# Pairing with an exposed strand on a prophage regulator

An exposed β-strand poses two chemical problems at once. Its backbone needs hydrogen-bond partners, while its side chains, some oily and some polar, each need suitable company. Here that strand belonged to the Cro/CI family transcriptional regulator of prophage MuSo1, from an unclassified Marinomonas.

The target sequence: MTLDSNSRDIAMYARGDSMEPTIYSGDSLVIDKTMSSVTSDGGIYVINYDGELFVQRVQKQFHGTVEITSDNKNYGDIVIPSSDLNTLRIIGRVVWSGHPMI

The starting minibinder, 77 residues long: MTLKELIELLEEQKRNFTGEYESVELTNEEIEEFQKEVKEKGIDDIILKAVLKILEEAMKKHPEKEKSKLYFHFFKN

Predicted starting complex, target first:
Amino acid sequence: MTLDSNSRDIAMYARGDSMEPTIYSGDSLVIDKTMSSVTSDGGIYVINYDGELFVQRVQKQFHGTVEITSDNKNYGDIVIPSSDLNTLRIIGRVVWSGHPMI
Amino acid sequence: MTLKELIELLEEQKRNFTGEYESVELTNEEIEEFQKEVKEKGIDDIILKAVLKILEEAMKKHPEKEKSKLYFHFFKN
């Protein structure tokens, strides 16, 4: 379905398994584009990292460092020091996900 | 249930998120009626539209069932 380009929220589908069991591939996501700043409490974000889009858990840490984590324990974490933050852009925060029970 | 009740349910679950997945189940009749009502009234709630679209697709994939169920999760802001 075509996105509502005039909305502060957008809908998209998740791809991949890096956020299992929280988000499964094919899940519908609603993203709030007004929430483009990472907090110390963290959250699930759509990010552009080095030119590619990802859905990951992102948290601000000490000294301006940002940690990117996958809820799937088979994936490693990425720590971005403050000097490298130009490679990371926050698109928005995932506020809702849903999938059918078949 | 009614469309108003579904909207209220979603708003309550957004406010009272407990950290677990929630669910909603609608009959085929409800899914069809709610989609019609959303279109006629011009309702522009992206989460409600996503809920109904997922349930409609499930209904079409499994026409032998009289109800379709959605699991969903509001995330902390």

Every structure and binding outcome here was computed, and none was measured. Each round edited the baseline, the best design up to that point.

## The sheet and its flanks

The binder's second strand paired with the target from Val95 to Met101, while its third helix covered target Trp96.

Round one tried Ser23→Ile in the binder's first strand, where serine had no steady target contact. The prediction was far less avid binding. The variant could not be placed reliably on the target, so contacts offered no explanation.

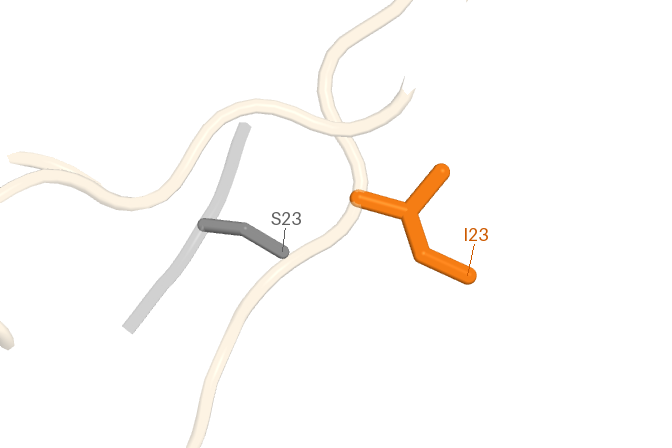
Ser23→Ile overlaid on the baseline pose, with the old side chain gray, the new one orange, and no target residues (blue in other close-ups) near enough to draw. Each close-up shows one of several predicted models, with close polar atoms joined by dashes; only those that persist from model to model count as bonds in the text.

Round two tried Phe75→Ile. This second-strand ring sat in a pocket of target Thr22, Ile23, Ile44 and Val94 through Ser97. Predicted affinity was essentially unchanged. Isoleucine kept the backbone bond to target Val95 and the oily contacts, suggesting that a ring was dispensable. Phenylalanine stayed.

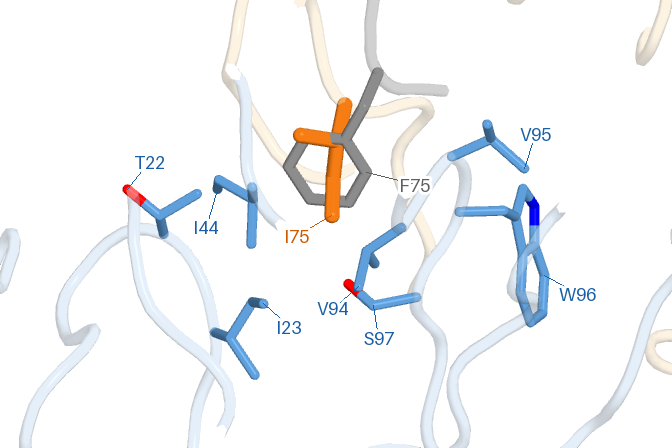
Phe75→Ile among target Thr22, Ile23, Ile44 and Val94 through Ser97.

Round three put Phe75→Tyr into the same pocket. It was predicted to strengthen binding and joined the baseline. Tyrosine kept most of the packing and added a hydrogen bond to target Ser97, so its hydroxyl probably satisfied a polar spot in an oily cavity.

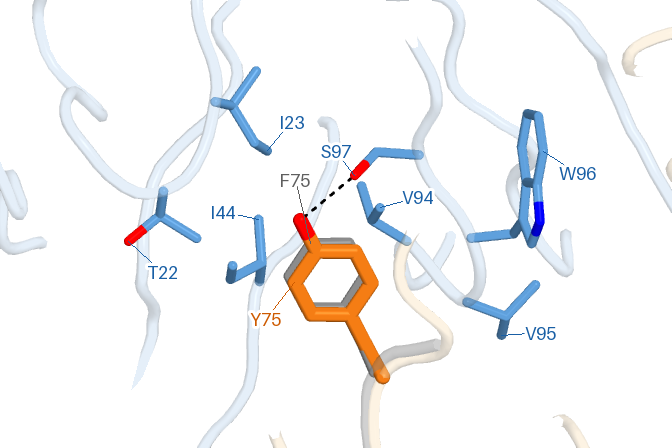
Phe75→Tyr among target Thr22, Ile23, Ile44 and Val94 through Ser97.

Round four combined Lys49→Tyr + His73→Asn. The helical lysine grazed target Asp4, and the histidine's backbone paired with target Ser97. The computed effect on binding was unfavorable. Asn73 preserved the pairing, while Tyr49 found no steady partner. Losing a positive charge near aspartate may have mattered, but neither edit was tested alone.

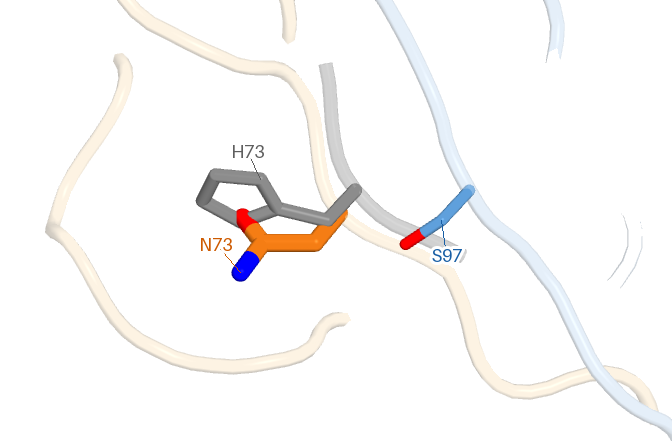
His73→Asn beside target Ser97.

Round five tried Ile46→Arg + Lys76→Tyr. The helical isoleucine lay against target Asp4, Ser5, Asp9 and Ala11, and the tail lysine brushed target Arg93. The variant's modelled binding fell far below the baseline's. Arg46 hydrogen-bonded to target Ser7 but retained packing only with Asp9, while Tyr76 made a backbone bond to target Arg93. Perhaps those bonds could not repay the lost packing.

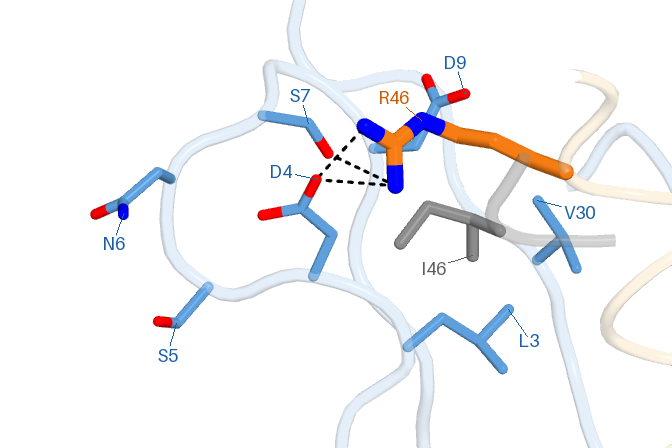
Ile46→Arg near target Leu3 through Ser7, Asp9 and Val30.

## The pairing strand and the tail

Round six tried Tyr71→Glu, where tyrosine paired backbones with target His99 and leaned on His99 and Met101. With glutamate present, the binder's grip was expected to hold about steady. Those contacts survived, and a new hydrogen bond to target His99 possibly offset the missing ring. The baseline kept tyrosine.

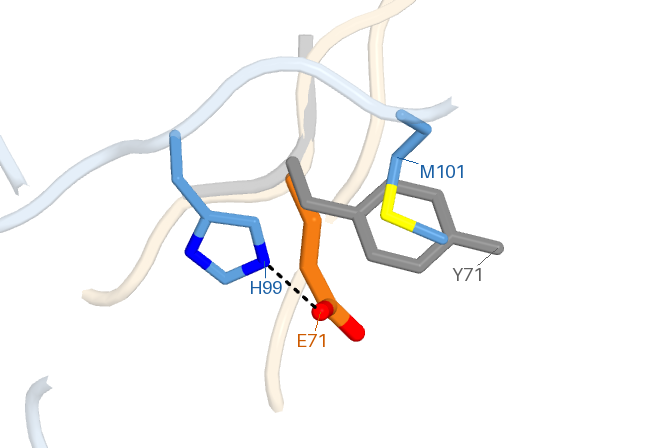
Tyr71→Glu beside target His99 and Met101.

Round seven combined Phe72→Leu + Asn77→Arg. Phenylalanine rested on target Trp96, and the terminal asparagine on target Arg93. With both edits, the binder was predicted to bind less avidly. Leu72 still reached the tryptophan, and Arg77 gained a salt bridge to target Asp32. Binder Leu70, however, left target Gly98 and His99 for Trp96, hinting at repacking along the strand.

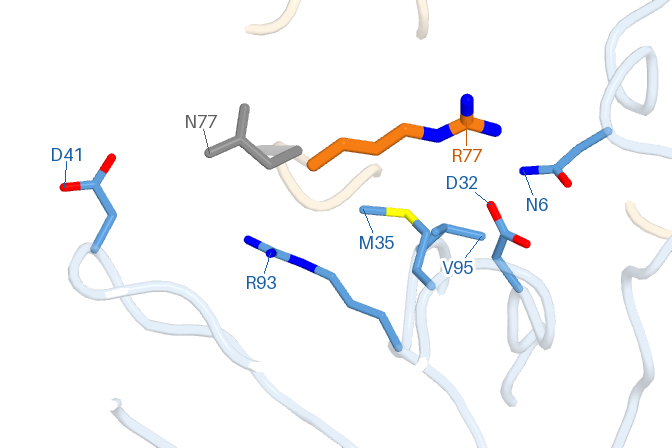
Asn77→Arg near target Asp32, Met35, Arg93 and Val95.

Round eight tried Lys69→Tyr + Phe74→Leu. Lysine paired with target Met101, and phenylalanine touched target Trp96. Predicted affinity was sharply reduced. Both replacements kept those partners, leaving the drop largely unexplained, although leucine may have covered the tryptophan less fully.

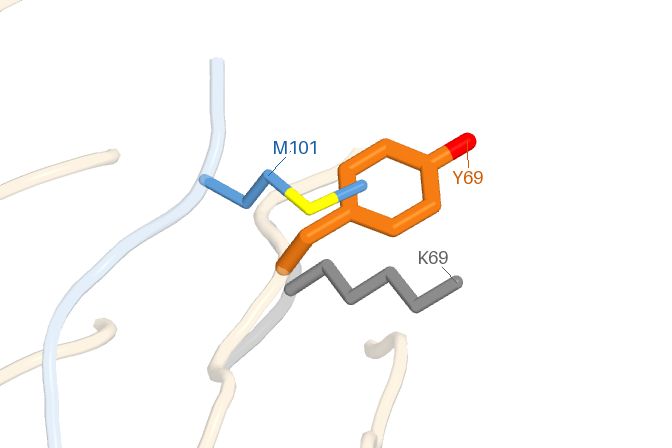
Lys69→Tyr beside target Met101.

Round nine combined Leu70→Lys + Phe72→Tyr. Leucine lay over target Gly98 and His99, and phenylalanine against target Trp96. The pair was predicted to weaken binding greatly, and no dependable bound arrangement emerged. Burying a charge where leucine had been was one plausible cost.

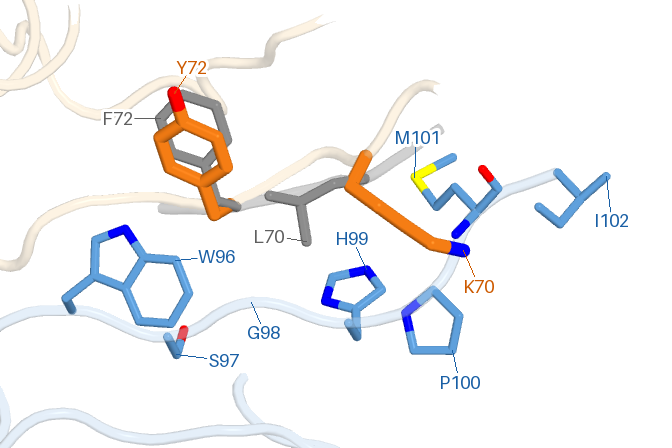
Leu70→Lys + Phe72→Tyr along target Trp96 through Ile102.

## The tryptophan patch and its surroundings

Round ten tried Ala50→Glu + Asn77→Gln. The helical alanine touched target Trp96, while asparagine lay against target Arg93 and bonded to it through the backbone. The computed effect on binding was favorable, and both edits entered the baseline.

Glu50 stayed against the tryptophan and hydrogen-bonded to target Ser28. Gln77 nestled against target Met35, Arg93 and Val95, hydrogen-bonding to Arg93 and the Val94 backbone. Longer side chains apparently reached additional polar partners, though the credit could not be divided.

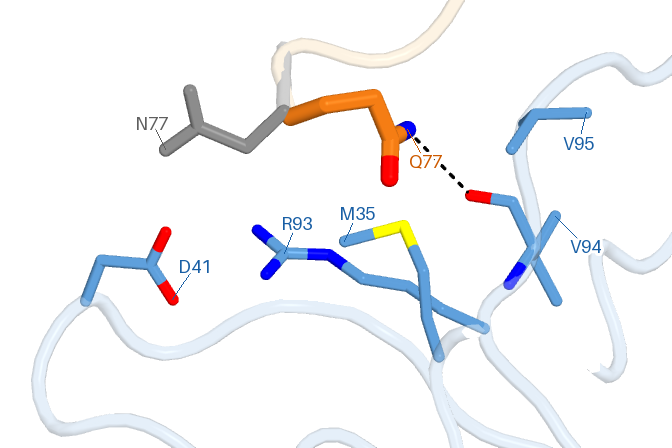
Asn77→Gln among target Met35, Asp41 and Arg93 through Val95.

Round eleven combined Val51→Ser + Phe72→Tyr, at helix and strand positions that both touched target Trp96. In predicted binding, this variant badly underperformed the baseline. Tyr72 kept its contact, Ser51 only skimmed the ring, and the binder shifted. Two new hydroxyls may have made this patch too polar.

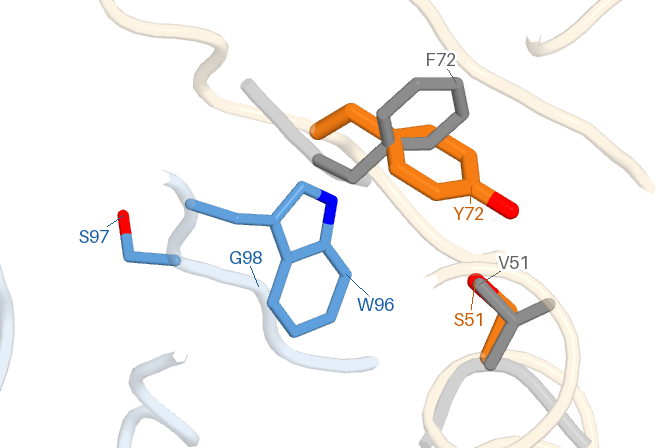
Val51→Ser + Phe72→Tyr around target Trp96, Ser97 and Gly98.

Round twelve tried Lys53→Leu + Gln77→Arg. The helical lysine grazed target Tyr13, and glutamine bonded to target Arg93 and Val94. With both present, the binder's hold was expected to loosen. Leu53 had no steady partner, while Arg77 traded glutamine's hydrogen bonds for a salt bridge to target Asp32. That may have been a poor exchange, but arginine was never tested alone.

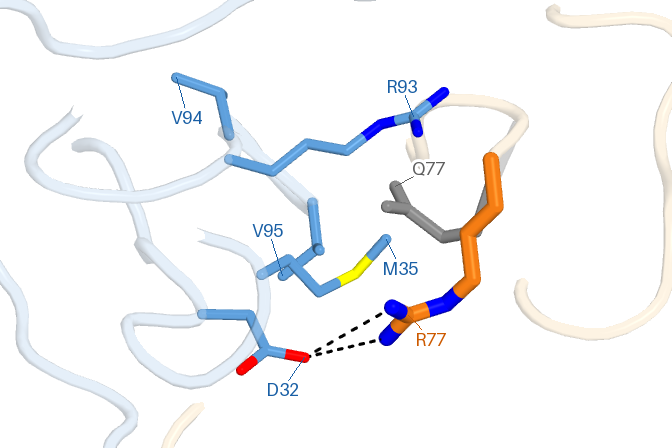
Gln77→Arg near target Asp32, Met35 and Arg93 through Val95.

Round thirteen applied Tyr71→Glu to the newer baseline, where tyrosine still met target His99 and Met101. The binder was predicted to bind much as before. Glutamate again added a hydrogen bond to that histidine and preserved the backbone pairing, which probably mattered more than the side chain. The edit was not kept.

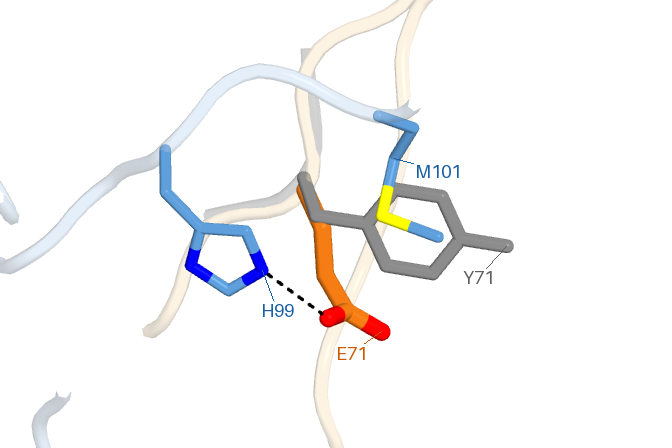
Tyr71→Glu with target His99 and Met101.

Round fourteen tested Val51→Ser alone, changing the valine beside target Trp96. Computed affinity was about the same. Serine scarcely reached the ring, suggesting that neighboring side chains provided enough cover. Valine stayed.

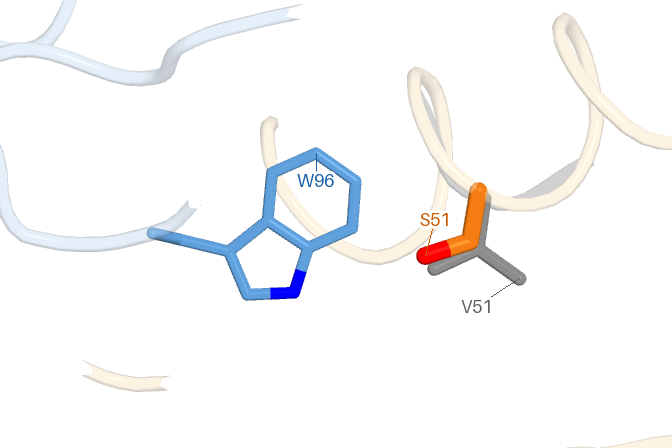
Val51→Ser beside target Trp96.

Round fifteen tested Phe72→Tyr alone, also against target Trp96. It was predicted to leave binding roughly unchanged and was not adopted. Tyrosine maintained the aromatic contact, although binder Gln77 lost its hydrogen bonds. The patch apparently absorbed either polar edit from round eleven, but not both.

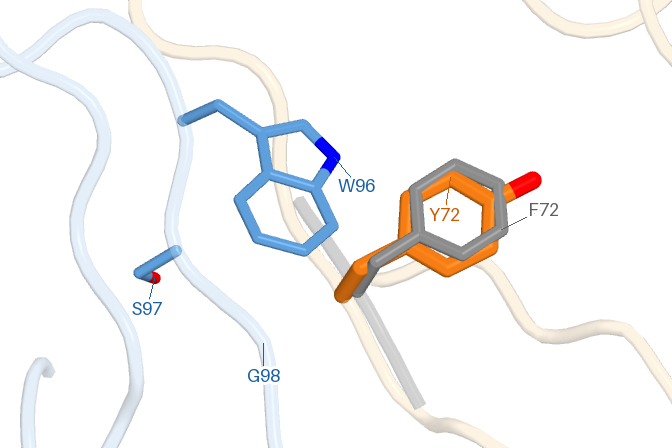
Phe72→Tyr beside target Trp96, Ser97 and Gly98.

## The rim of the interface

Round sixteen returned to Ser23→Ile, with serine still lacking a steady target partner. The modelled effect on binding was strongly unfavorable. The isoleucine reached target Met101, but the binder shifted and lost contacts with target Met1, Ala11 and Gly98. Both attempts suggested that a bulky, oily residue here disturbed the binder's sheet or its seating.

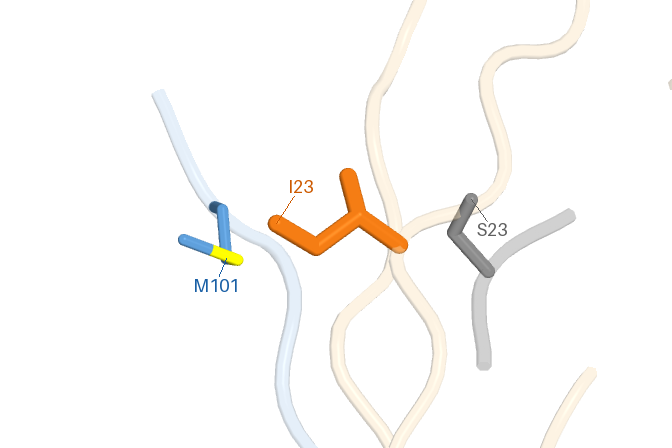
Ser23→Ile beside target Met101.

Round seventeen tried Asp45→Ser in the loop before the third helix, where aspartate rested against target Leu3. The variant's predicted binding trailed the baseline's. Serine merely brushed target Asn6, and binder Ile7 lost target Met1. Binder Arg15 gained salt bridges to target Asp9 and Asp32, apparently too little to offset looser packing around the target's amino terminus.

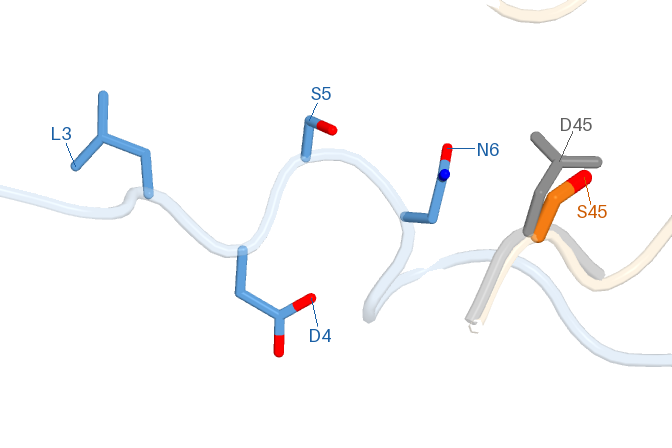
Asp45→Ser near target Leu3 through Asn6.

## The whole interface

The best design carried Ala50→Glu + Phe75→Tyr + Asn77→Gln and was predicted to bind far better than the start.

Its sequence: MTLKELIELLEEQKRNFTGEYESVELTNEEIEEFQKEVKEKGIDDIILKEVLKILEEAMKKHPEKEKSKLYFHFYKQ

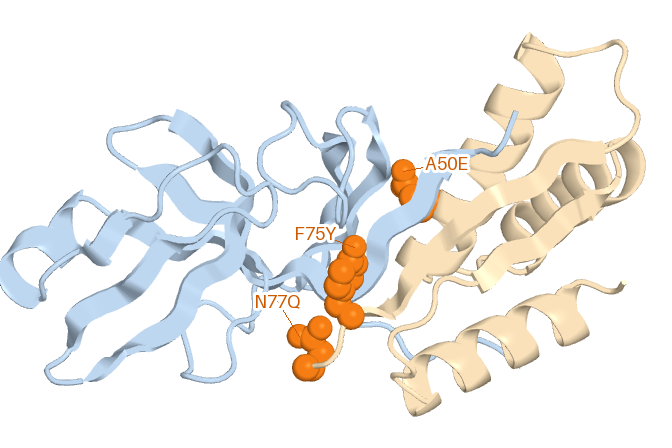
The final complex, with the target pale blue, the binder pale orange and side chains differing from the start as orange spheres.

The predictions favored a binder that paired its backbone with the target's strand at positions 69, 71, 73 and 75. They favored a largely oily cover over target Trp96, supplied by binder Ile47, Val51, Ile54, Phe72 and Phe74, with Ile46 and Leu70 packing nearby and Asp45 against target Leu3.

Polar groups fared best when they added hydrogen bonds while preserving packing. Binder Tyr75 reached target Ser97 and, tested as a pair, binder Glu50 and Gln77 reached target Ser28 and the Arg93–Val94 segment. Position 71 accepted tyrosine or glutamate.

The predictions disfavored isoleucine at binder position 23, serine at 45, and hydroxyls at both 51 and 72. Paired edits also cautioned against positive charge at 46, 70 or 77 and leucine in place of the rings at 72 or 74. A new salt bridge was no guarantee of stronger predicted binding.